Antibody Fv design against Dictyostelium Tim50

The target was mitochondrial import inner membrane translocase subunit Tim50 (timm50) from Dictyostelium discoideum, possibly a single domain of it.

Target sequence: PGGKKYTLVIDIDALTEITKTSKYPTLYKRAGLDFFLDHLRKDYEIYLYFNGNIPQNKYEQLQFKIDTNGKYFTGLLYPETGIKERNQFSKKIEMLDRDPSKVIFIDAASPYDHPNVINIGKFKSNSKDKLLIELLPVLESF

Starting Fv, numbered sequentially along each chain: VH: EVQLVESGGGLVQPGGSLRLSCAASGFTFSSYSMNWVRQAPGKGLEWVSYISSSSSYIYYADSVKGRFTISRDNAKNSLSLQMNSLRDEDTAVYYCARETYEYDSYGMDVWGQGTTVTVSS VL: DIQMTQSPSSVSASVGDRVTITCRASQGISSWLAWYQQKPGKAPKFLIYAASSLQSGVPSRFSGSGSGTDFTLTISSLQPEDFATYYCQQANSFPYTFGGGTKVEIK

Predicted starting complex, target first:
């Protein structure tokens, strides 16, 4: 289903940081984000995961700040209504109707006990790390 | 300075149609999600519909699904509610309401004065 | 759908009284709750967001508390302009839902 070999589920906190530096929250993108997503979308279905710290009424605003033209993300994943538990990943994987061995998670928080989880840490906007770019060859080797 | 002004309310027979409009001024309309909320005479508030800033996400209360259509024109700073197949229970004051922009702020922070829709034979 | 149960439905109070209004969600909504004030013939006015944060321009006698399912709006010393109907609203998920309202009346 979906016509691509692999599915990538990415925690929004691995890609962006939202800070309140003056009057209004500001969304900062991790270095290389657009290049990373644009390259991977060719061979991956990409889902943006909201980890439950963000209410549903903000999802569309955040998605479009990251993917203005709607070209990167196949869809969104998020906790069930009223549940903020990171251990819900297993349930969400099963709901994707995909072979679990072909679903890769890019996680910002403590690793879940899942065989295909890659933890790259929560992005901090004062970081100049190149982790997304360094991860790209690994993901393209599948 | 921030304002929302509704119009288009009136008297209509059951089964009829009305189109409500909401004119926005004093803020960047295209950056905000918008809502319609209604209040029947002597009753509480009932959420009707939501539209995201780009119109990519639209939601309706079960009581209006299939009959009402929310839309927006960001170039004209306007929000609309097309109401078809109106029923007696749709009689209410209809408010347009702006969703808060800030990620740590939740609710509808600006409301219009309302426009009255009366559905009766 | 998340049902919001608001109590009491009305309260009679005198100027200077402490008034407490409660709101209960049928399932957990974290802190995604707003409070509104509405006077007769007027649109609702946004009072409190995120359960406890006062909107700009709201007097400090208003306060909100709670998380999860149980929430409270408190007016520490009721003023004449505070006689109104108050609504809670969950903003966690669609459909958005309001409590039934609490009318605060002069005794």
């Amino acid at each position: 289903p979906g016509g691509k070999k692999y599915t990538l589920v990415i925690d929004i906190d691995a890609l962006t940081e939202i800070t309140k530096t003056s009057k209004y929250p500001t969304l900062y993108k991790r270095a290389g984000l657009d290049f990373f997503l644009d390259h991977l979308r060719k061979d991956y279905e990409i889902y943006l995961y909201f980890n439950g710290n963000i209410p549903q009424n903000k999802y569309e605003q955040l998605q479009f700040k990251i993917d203005t033209n709607g070209k990167y993300f196949t869809g969104l994943l998020y906790p069930e209504t009223g549940i903020k538990e990171r251990n819900q990943f297993s349930k969400k994987i099963e709901m994707l109707d995909r072979d679990p061995s072909k679903v890769i998670f890019i996680d910002a928080a403590s690793p879940y006990d899942h065989p295909n989880v890659i933890n790259i840490g929560k992005f901090k906007s004062n970081s100049k790390d190149k982790l997304l770019i360094e991860l790209l060859p690994v993901l393209e080797s599948f | 300075e921030v304002q929302l002004v509704e119009s288009g309310g009136g008297l209509v027979q059951p089964g009829g149609s009305l189109r409500l409009s909401c004119a926005a001024s004093g803020f960047t309309f295209s950056s905000y999600s918008m809502n319609w909320v209604r209040q029947a005479p002597g009753k509480g508030l009932e959420w009707v519909s939501y539209i995201s800033s780009s119109s990519s996400y639209i939601y309706y209360a079960d009581s209006v699904k299939g009959r009402f259509t929310i839309s927006r024109d960001n170039a004209k700073n306007s929000l609309s509610l097309q109401m078809n197949s109106l029923r007696d229970e749709d009689t209410a004051v209809y408010y347009c309401a702006r969703e808060t922009y800030e990620y740590d702020s939740y609710g509808m922070d600006v409301w219009g004065q309302g426009t009255t829709v009366t559905v009766s034979s | 759908d998340i049902q919001m149960t608001q109590s009491p439905s009305s309260v009679s109070a005198s100027v200077g009284d402490r008034v407490t209004i409660t709101c209960r969600a049928s399932q957990g909504i974290s802190s995604w709750l707003a409070w509104y004030q509405q006077k007769p013939g007027k649109a609702p006015k946004f009072l409190i967001y995120a359960a406890s944060s006062l909107q700009s321009g709201v007097p400090s006698r208003f306060s909100g508390s709670g998380s999860g399912t149980d929430f409270t709006l408190t007016i520490s010393s009721l003023q004449p302009e505070d006689f109104a109907t108050y609504y809670c609203q969950q903003a966690n998920s669609f459909p958005y839902t309001f409590g039934g309202g609490t009318k605060v009346e002069i005794k």

All structures and binding effects were computed, not measured.

The first variant carried heavy-chain S54R+S55G+Y101V+Y103W, and predicted binding placed it level with the starting design, both being poor. In CDR-H2 the edits added a positive charge and a flexible glycine, and in CDR-H3 they replaced one tyrosine with a small branched side chain and another with a larger ring. Neither design could be placed reliably on the target, so there were no contacts to compare. Despite the tie, this variant was carried forward as the reference, the design on which further edits were made.

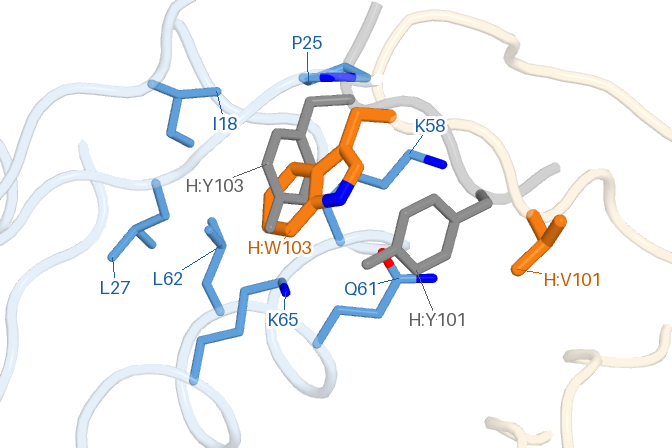
Heavy-chain Y101V+Y103W, with old side chains in gray, new ones in orange and target residues, including I18, P25, K58, Q61 and L62, in blue. Only one of the repeated predictions is pictured each time, with dashes for its possible hydrogen bonds; the text counts only contacts that most of the models share.

With heavy-chain R54S+W103Y and light-chain S30Y made in the reference, predicted binding stayed just as poor. This variant restored two starting residues and added an aromatic ring to CDR-L1. Its position on the target remained uncertain, leaving no structural explanation, and the edits were dropped.

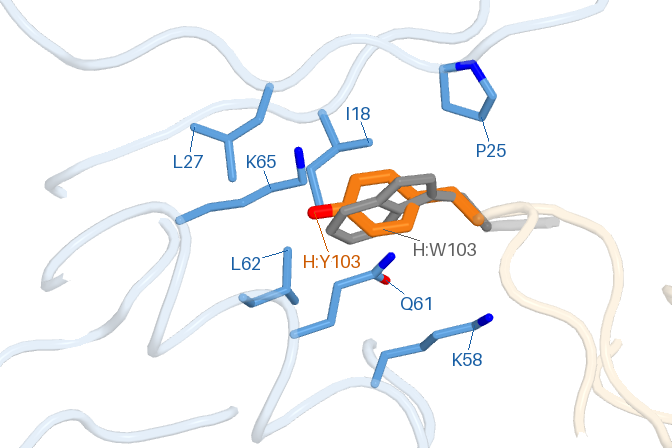
Heavy-chain W103Y beside target I18, P25, K58, Q61 and L62.

When the reference acquired heavy-chain R54S+W103Y and light-chain A50D, the modelled complex was as weak as before. The same two reversions, now paired with a negative charge in CDR-L2, again gave no dependable binding mode. The reference was unchanged.

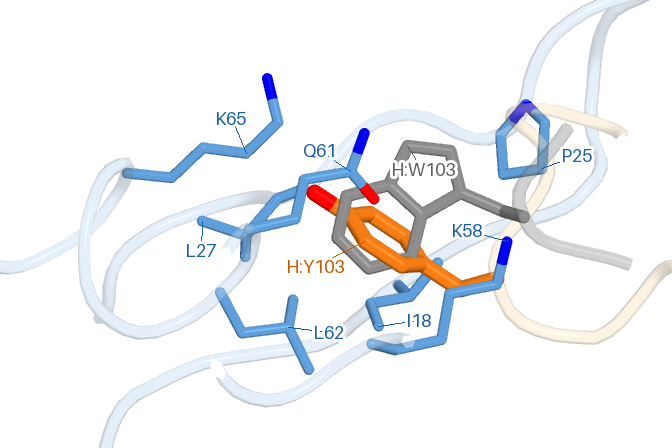
Heavy-chain W103Y, with target residues including P25, L27, L62 and K65.

Heavy-chain E102D with light-chain N92H+S93R came out far above the reference in predicted binding, and a defined interface appeared. In CDR-L3, light-chain H92 hydrogen-bonded to the backbone of target G52 and paired backbone to backbone with target Q56. Light-chain R93 bonded to the backbone of target G52 and I54 and lay against target Q56. In CDR-H3, the backbone of heavy-chain D102 bonded to target K58.

Arginine's reach and hydrogen-bond donors suit the exposed carbonyls of a loop, so it may have helped anchor the Fv, although this variant did not separate the three edits. It became the reference.

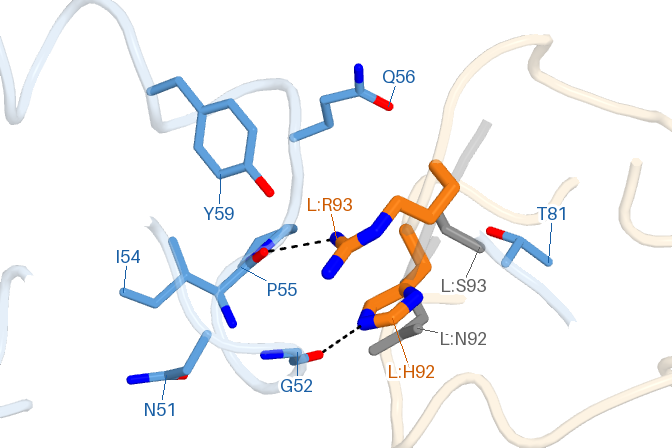
Light-chain N92H+S93R beside target G52, I54, P55 and Q56.

Making heavy-chain S53T+R54M+W103Y and light-chain F94N lowered predicted binding, and the Fv no longer had a clear placement. All four positions had been in contact. Heavy-chain S53 had hydrogen-bonded to E60 on a target helix, while heavy-chain R54 had formed a salt bridge with that glutamate and rested on target F64. Heavy-chain W103 had nestled against target I18, P25, K58, Q61 and L62, and light-chain F94 against target Q56 and N57. Lost charge or lost aromatic surface could each have been responsible, and none of the edits was kept.

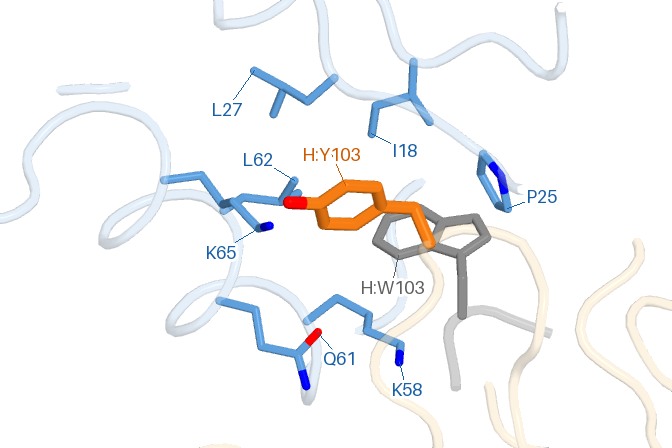
Heavy-chain W103Y among target I18, P25, K58, Q61 and L62.

Given heavy-chain R54S+W103Y and light-chain H92N, the complex was predicted to be less stable. Its geometry again became uncertain. These reversions removed the arginine that paired with target E60, the histidine that bonded to target G52 and the broad indole that spanned target P25 and the helix. Tyrosine may have covered that patch less well, but the variant did not isolate a cause. The reference stood.

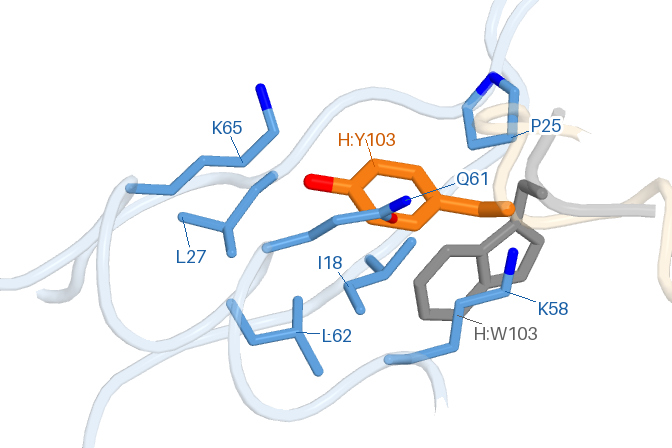
Heavy-chain W103Y, drawn with target I18, P25, L27, K58, Q61, L62 and K65.

Prediction placed heavy-chain R54S+V101I with light-chain S30Y+H92N above the reference. Light-chain Y30 lay against target G52 and N53, where serine had made no lasting contact, plausibly because a flat ring fits well over a glycine-containing loop. Light-chain N92 gave up the bond to target G52 but kept the backbone pairing with target Q56. Heavy-chain S54 held target E60 by a hydrogen bond in place of the salt bridge, and heavy-chain I101, like valine, only grazed the target. Elsewhere, heavy-chain D102 gained contact with target K23, while heavy-chain S52 and S56 let go of target E60.

This variant became the reference. It shared two reversions with the preceding one, which suggested that heavy-chain W103Y had caused that loss, though the new tyrosine and isoleucine could have masked a cost here.

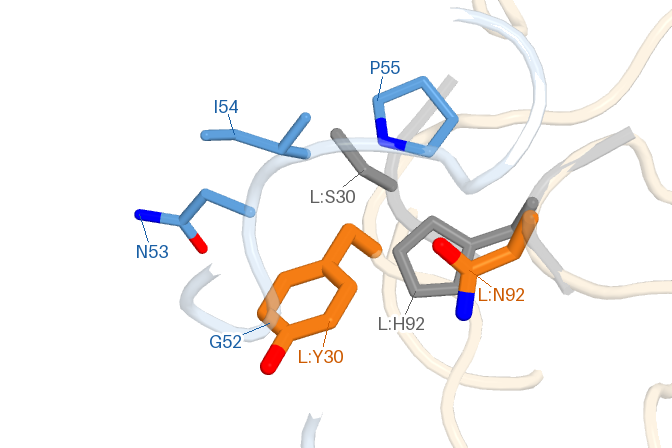
Light-chain S30Y+H92N beside target G52, N53, I54 and P55.

With heavy-chain S33N, predicted binding stayed about the same. Serine at this CDR-H1 position had no consistent contact, and the longer asparagine only brushed target N57 and E60, apparently too lightly to matter. The edit was not kept.

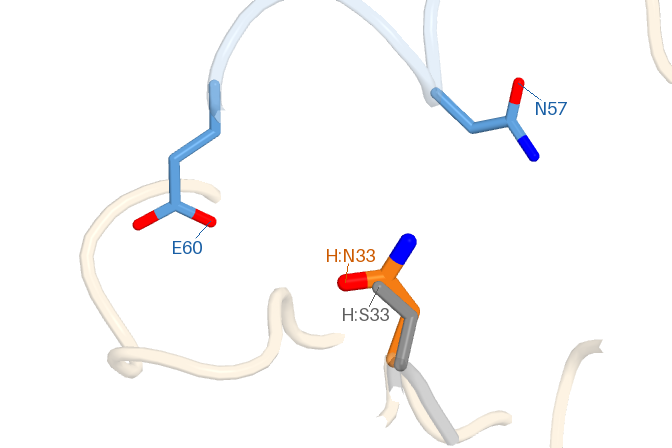
Heavy-chain S33N near target N57 and E60.

After heavy-chain D102E, the modelled complex was about as stable as before. The longer acid formed a salt bridge with target K23 and retained the backbone bond to target K58. Among other shifts, light-chain Y49 gained a hydrogen bond to target K23, but heavy-chain W103 lost its backbone bond to that lysine and heavy-chain Y59 lost its bond to target Q56. Gains and losses may have cancelled, and the reference kept aspartate.

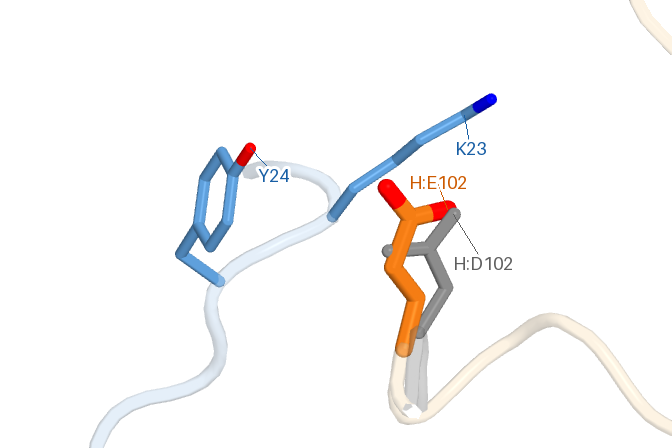
Heavy-chain D102E beside target K23 and Y24.

Heavy-chain S33N+Y50R was roughly level with the reference in computed binding. In CDR-H2, heavy-chain R50 bonded to the backbone of target N57, a residue the tyrosine had only skimmed, while heavy-chain N33 again made marginal contact. Some packing was added along the target helix, but hydrogen bonds to target Q56 and K23 disappeared. This looked like an even exchange, and neither edit was retained.

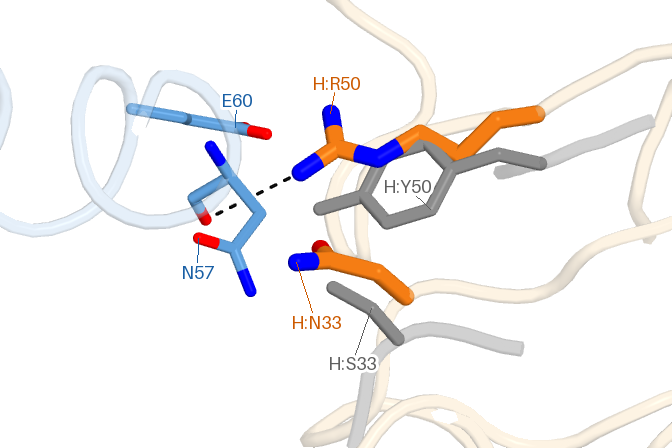
Heavy-chain S33N+Y50R near target N57 and E60.

Making heavy-chain M108F+V110Y left predicted binding essentially where it was. These positions near the base of CDR-H3 had no sustained contact with the target before or after, so the rings probably sat too far away to contribute. Heavy-chain E99 gained packing against target N57 without evident benefit, and the reference was unchanged.

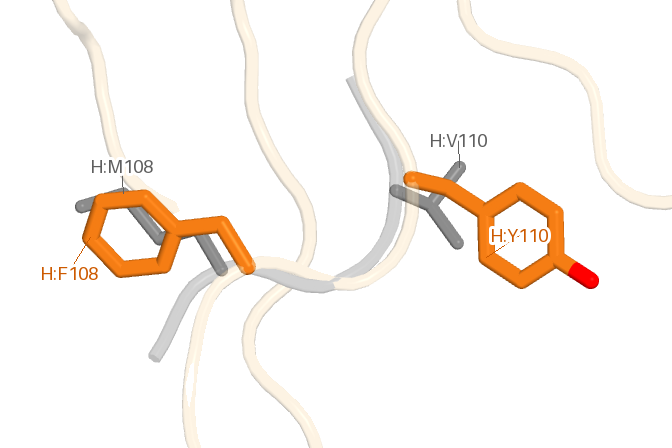
Heavy-chain M108F+V110Y, with no target residue close enough to be drawn.

Once the reference acquired heavy-chain S53Y+Y106W, the complex was predicted to be more stable. Heavy-chain Y53 leaned on target E60, which serine had scarcely reached, and a ring can cover the aliphatic stem of a glutamate. Heavy-chain W106, however, only grazed target K58, whereas tyrosine had packed against target P55 and K58. The backbone of light-chain A91 also gained a bond to target N57. The benefit may have come from the new packing or from a small resettling of the interface, so neither edit could be credited alone. Both entered the reference.

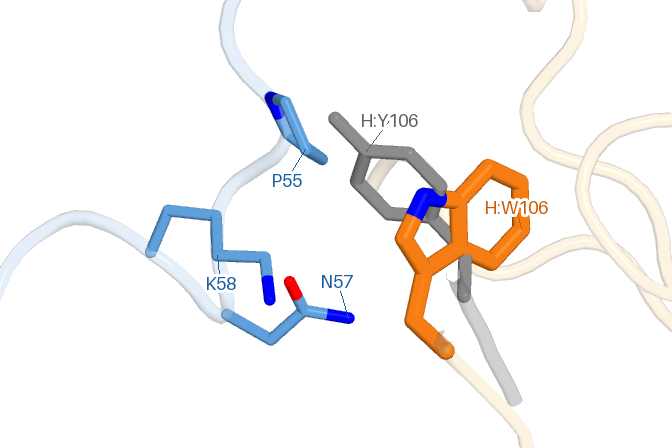
Heavy-chain Y106W beside target P55, N57 and K58.

Light-chain R93Q fell below the reference in predicted binding. Arginine had bonded to the backbone of target I54, and the shorter, neutral glutamine bonded to target T81 instead. The bond from light-chain A91 to target N57 also went, and new contacts with target P55, E60 and G82 apparently did not compensate. This single edit supported a role for arginine in holding the target loop, and arginine stayed.

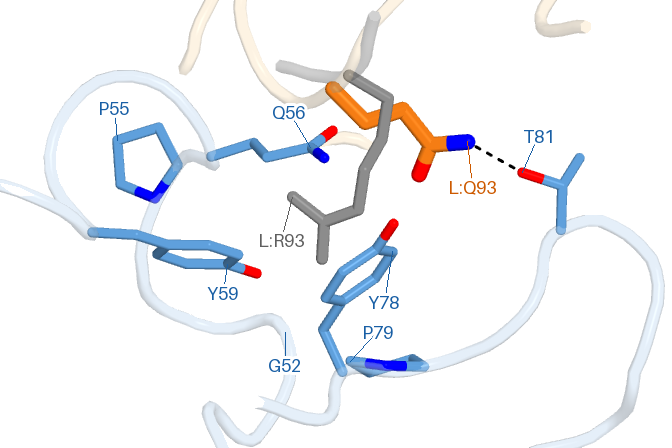
Light-chain R93Q, with target residues including G52, P55, Q56 and T81.

With light-chain A91Y, expected binding hardly moved. The ring in CDR-L3 settled against target P55, and contacts appeared elsewhere with target K23, K58 and T81. However, target N57 lost its hydrogen bonds to both the edited residue's backbone and heavy-chain E99. The added packing seemed only to offset those losses, and the edit was dropped.

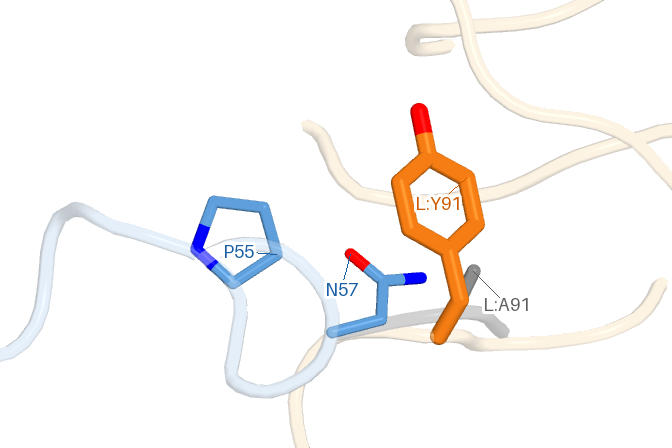
Light-chain A91Y beside target P55 and N57.

The best design overall was the reference established by heavy-chain S53Y+Y106W. It differed from the start by heavy-chain S53Y+S55G+Y101I+E102D+Y103W+Y106W and light-chain S30Y+S93R. Its predicted binding was far better than that of the starting Fv, with moderate confidence in the modelled interface.

Final sequence: VH: EVQLVESGGGLVQPGGSLRLSCAASGFTFSSYSMNWVRQAPGKGLEWVSYISYSGSYIYYADSVKGRFTISRDNAKNSLSLQMNSLRDEDTAVYYCARETIDWDSWGMDVWGQGTTVTVSS VL: DIQMTQSPSSVSASVGDRVTITCRASQGIYSWLAWYQQKPGKAPKFLIYAASSLQSGVPSRFSGSGSGTDFTLTISSLQPEDFATYYCQQANRFPYTFGGGTKVEIK

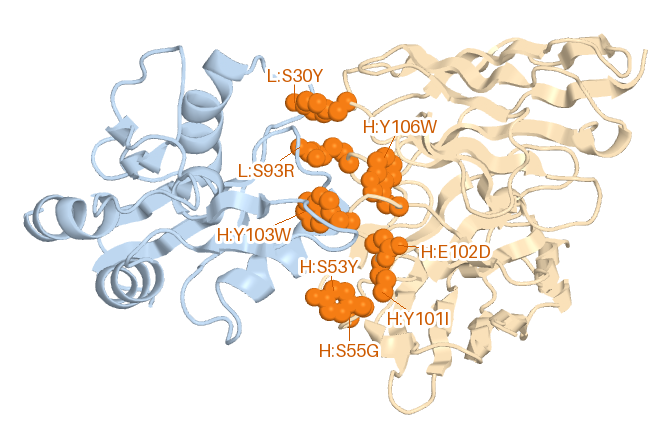
The whole final complex, with the target in pale blue, the binder in pale orange and side chains that differ from the start as orange spheres.

The predictions favored a binder that held both the target's G52 to P55 loop and the helix following it. At the loop, the clearest preference was for a long, positively charged hydrogen-bond donor, light-chain R93, accompanied by the rings of light-chain Y30 and W32. Light-chain N92 and F94 held target Q56 through their backbones, and light-chain A91 and Y96 joined heavy-chain E99 in bonding to target N57.

Along the helix, the favored design set a large aromatic, heavy-chain W103, against target K58, Q61, L62 and nearby P25. It met target E60 with the small hydroxyls of heavy-chain S52 and S54 and the rings of heavy-chain Y53 and Y57, needing no salt bridge there. The acids of heavy-chain D102 and D104 paired with target K23 and K20, and glutamate served about equally at heavy-chain position 102. Most of these preferences rested on modelled contacts or combined edits.

The predictions argued against glutamine at light-chain position 93 and, less directly, tyrosine at heavy-chain position 103. They gave no reason to add rings beyond the target's reach or to gain new contacts at the expense of existing hydrogen bonds.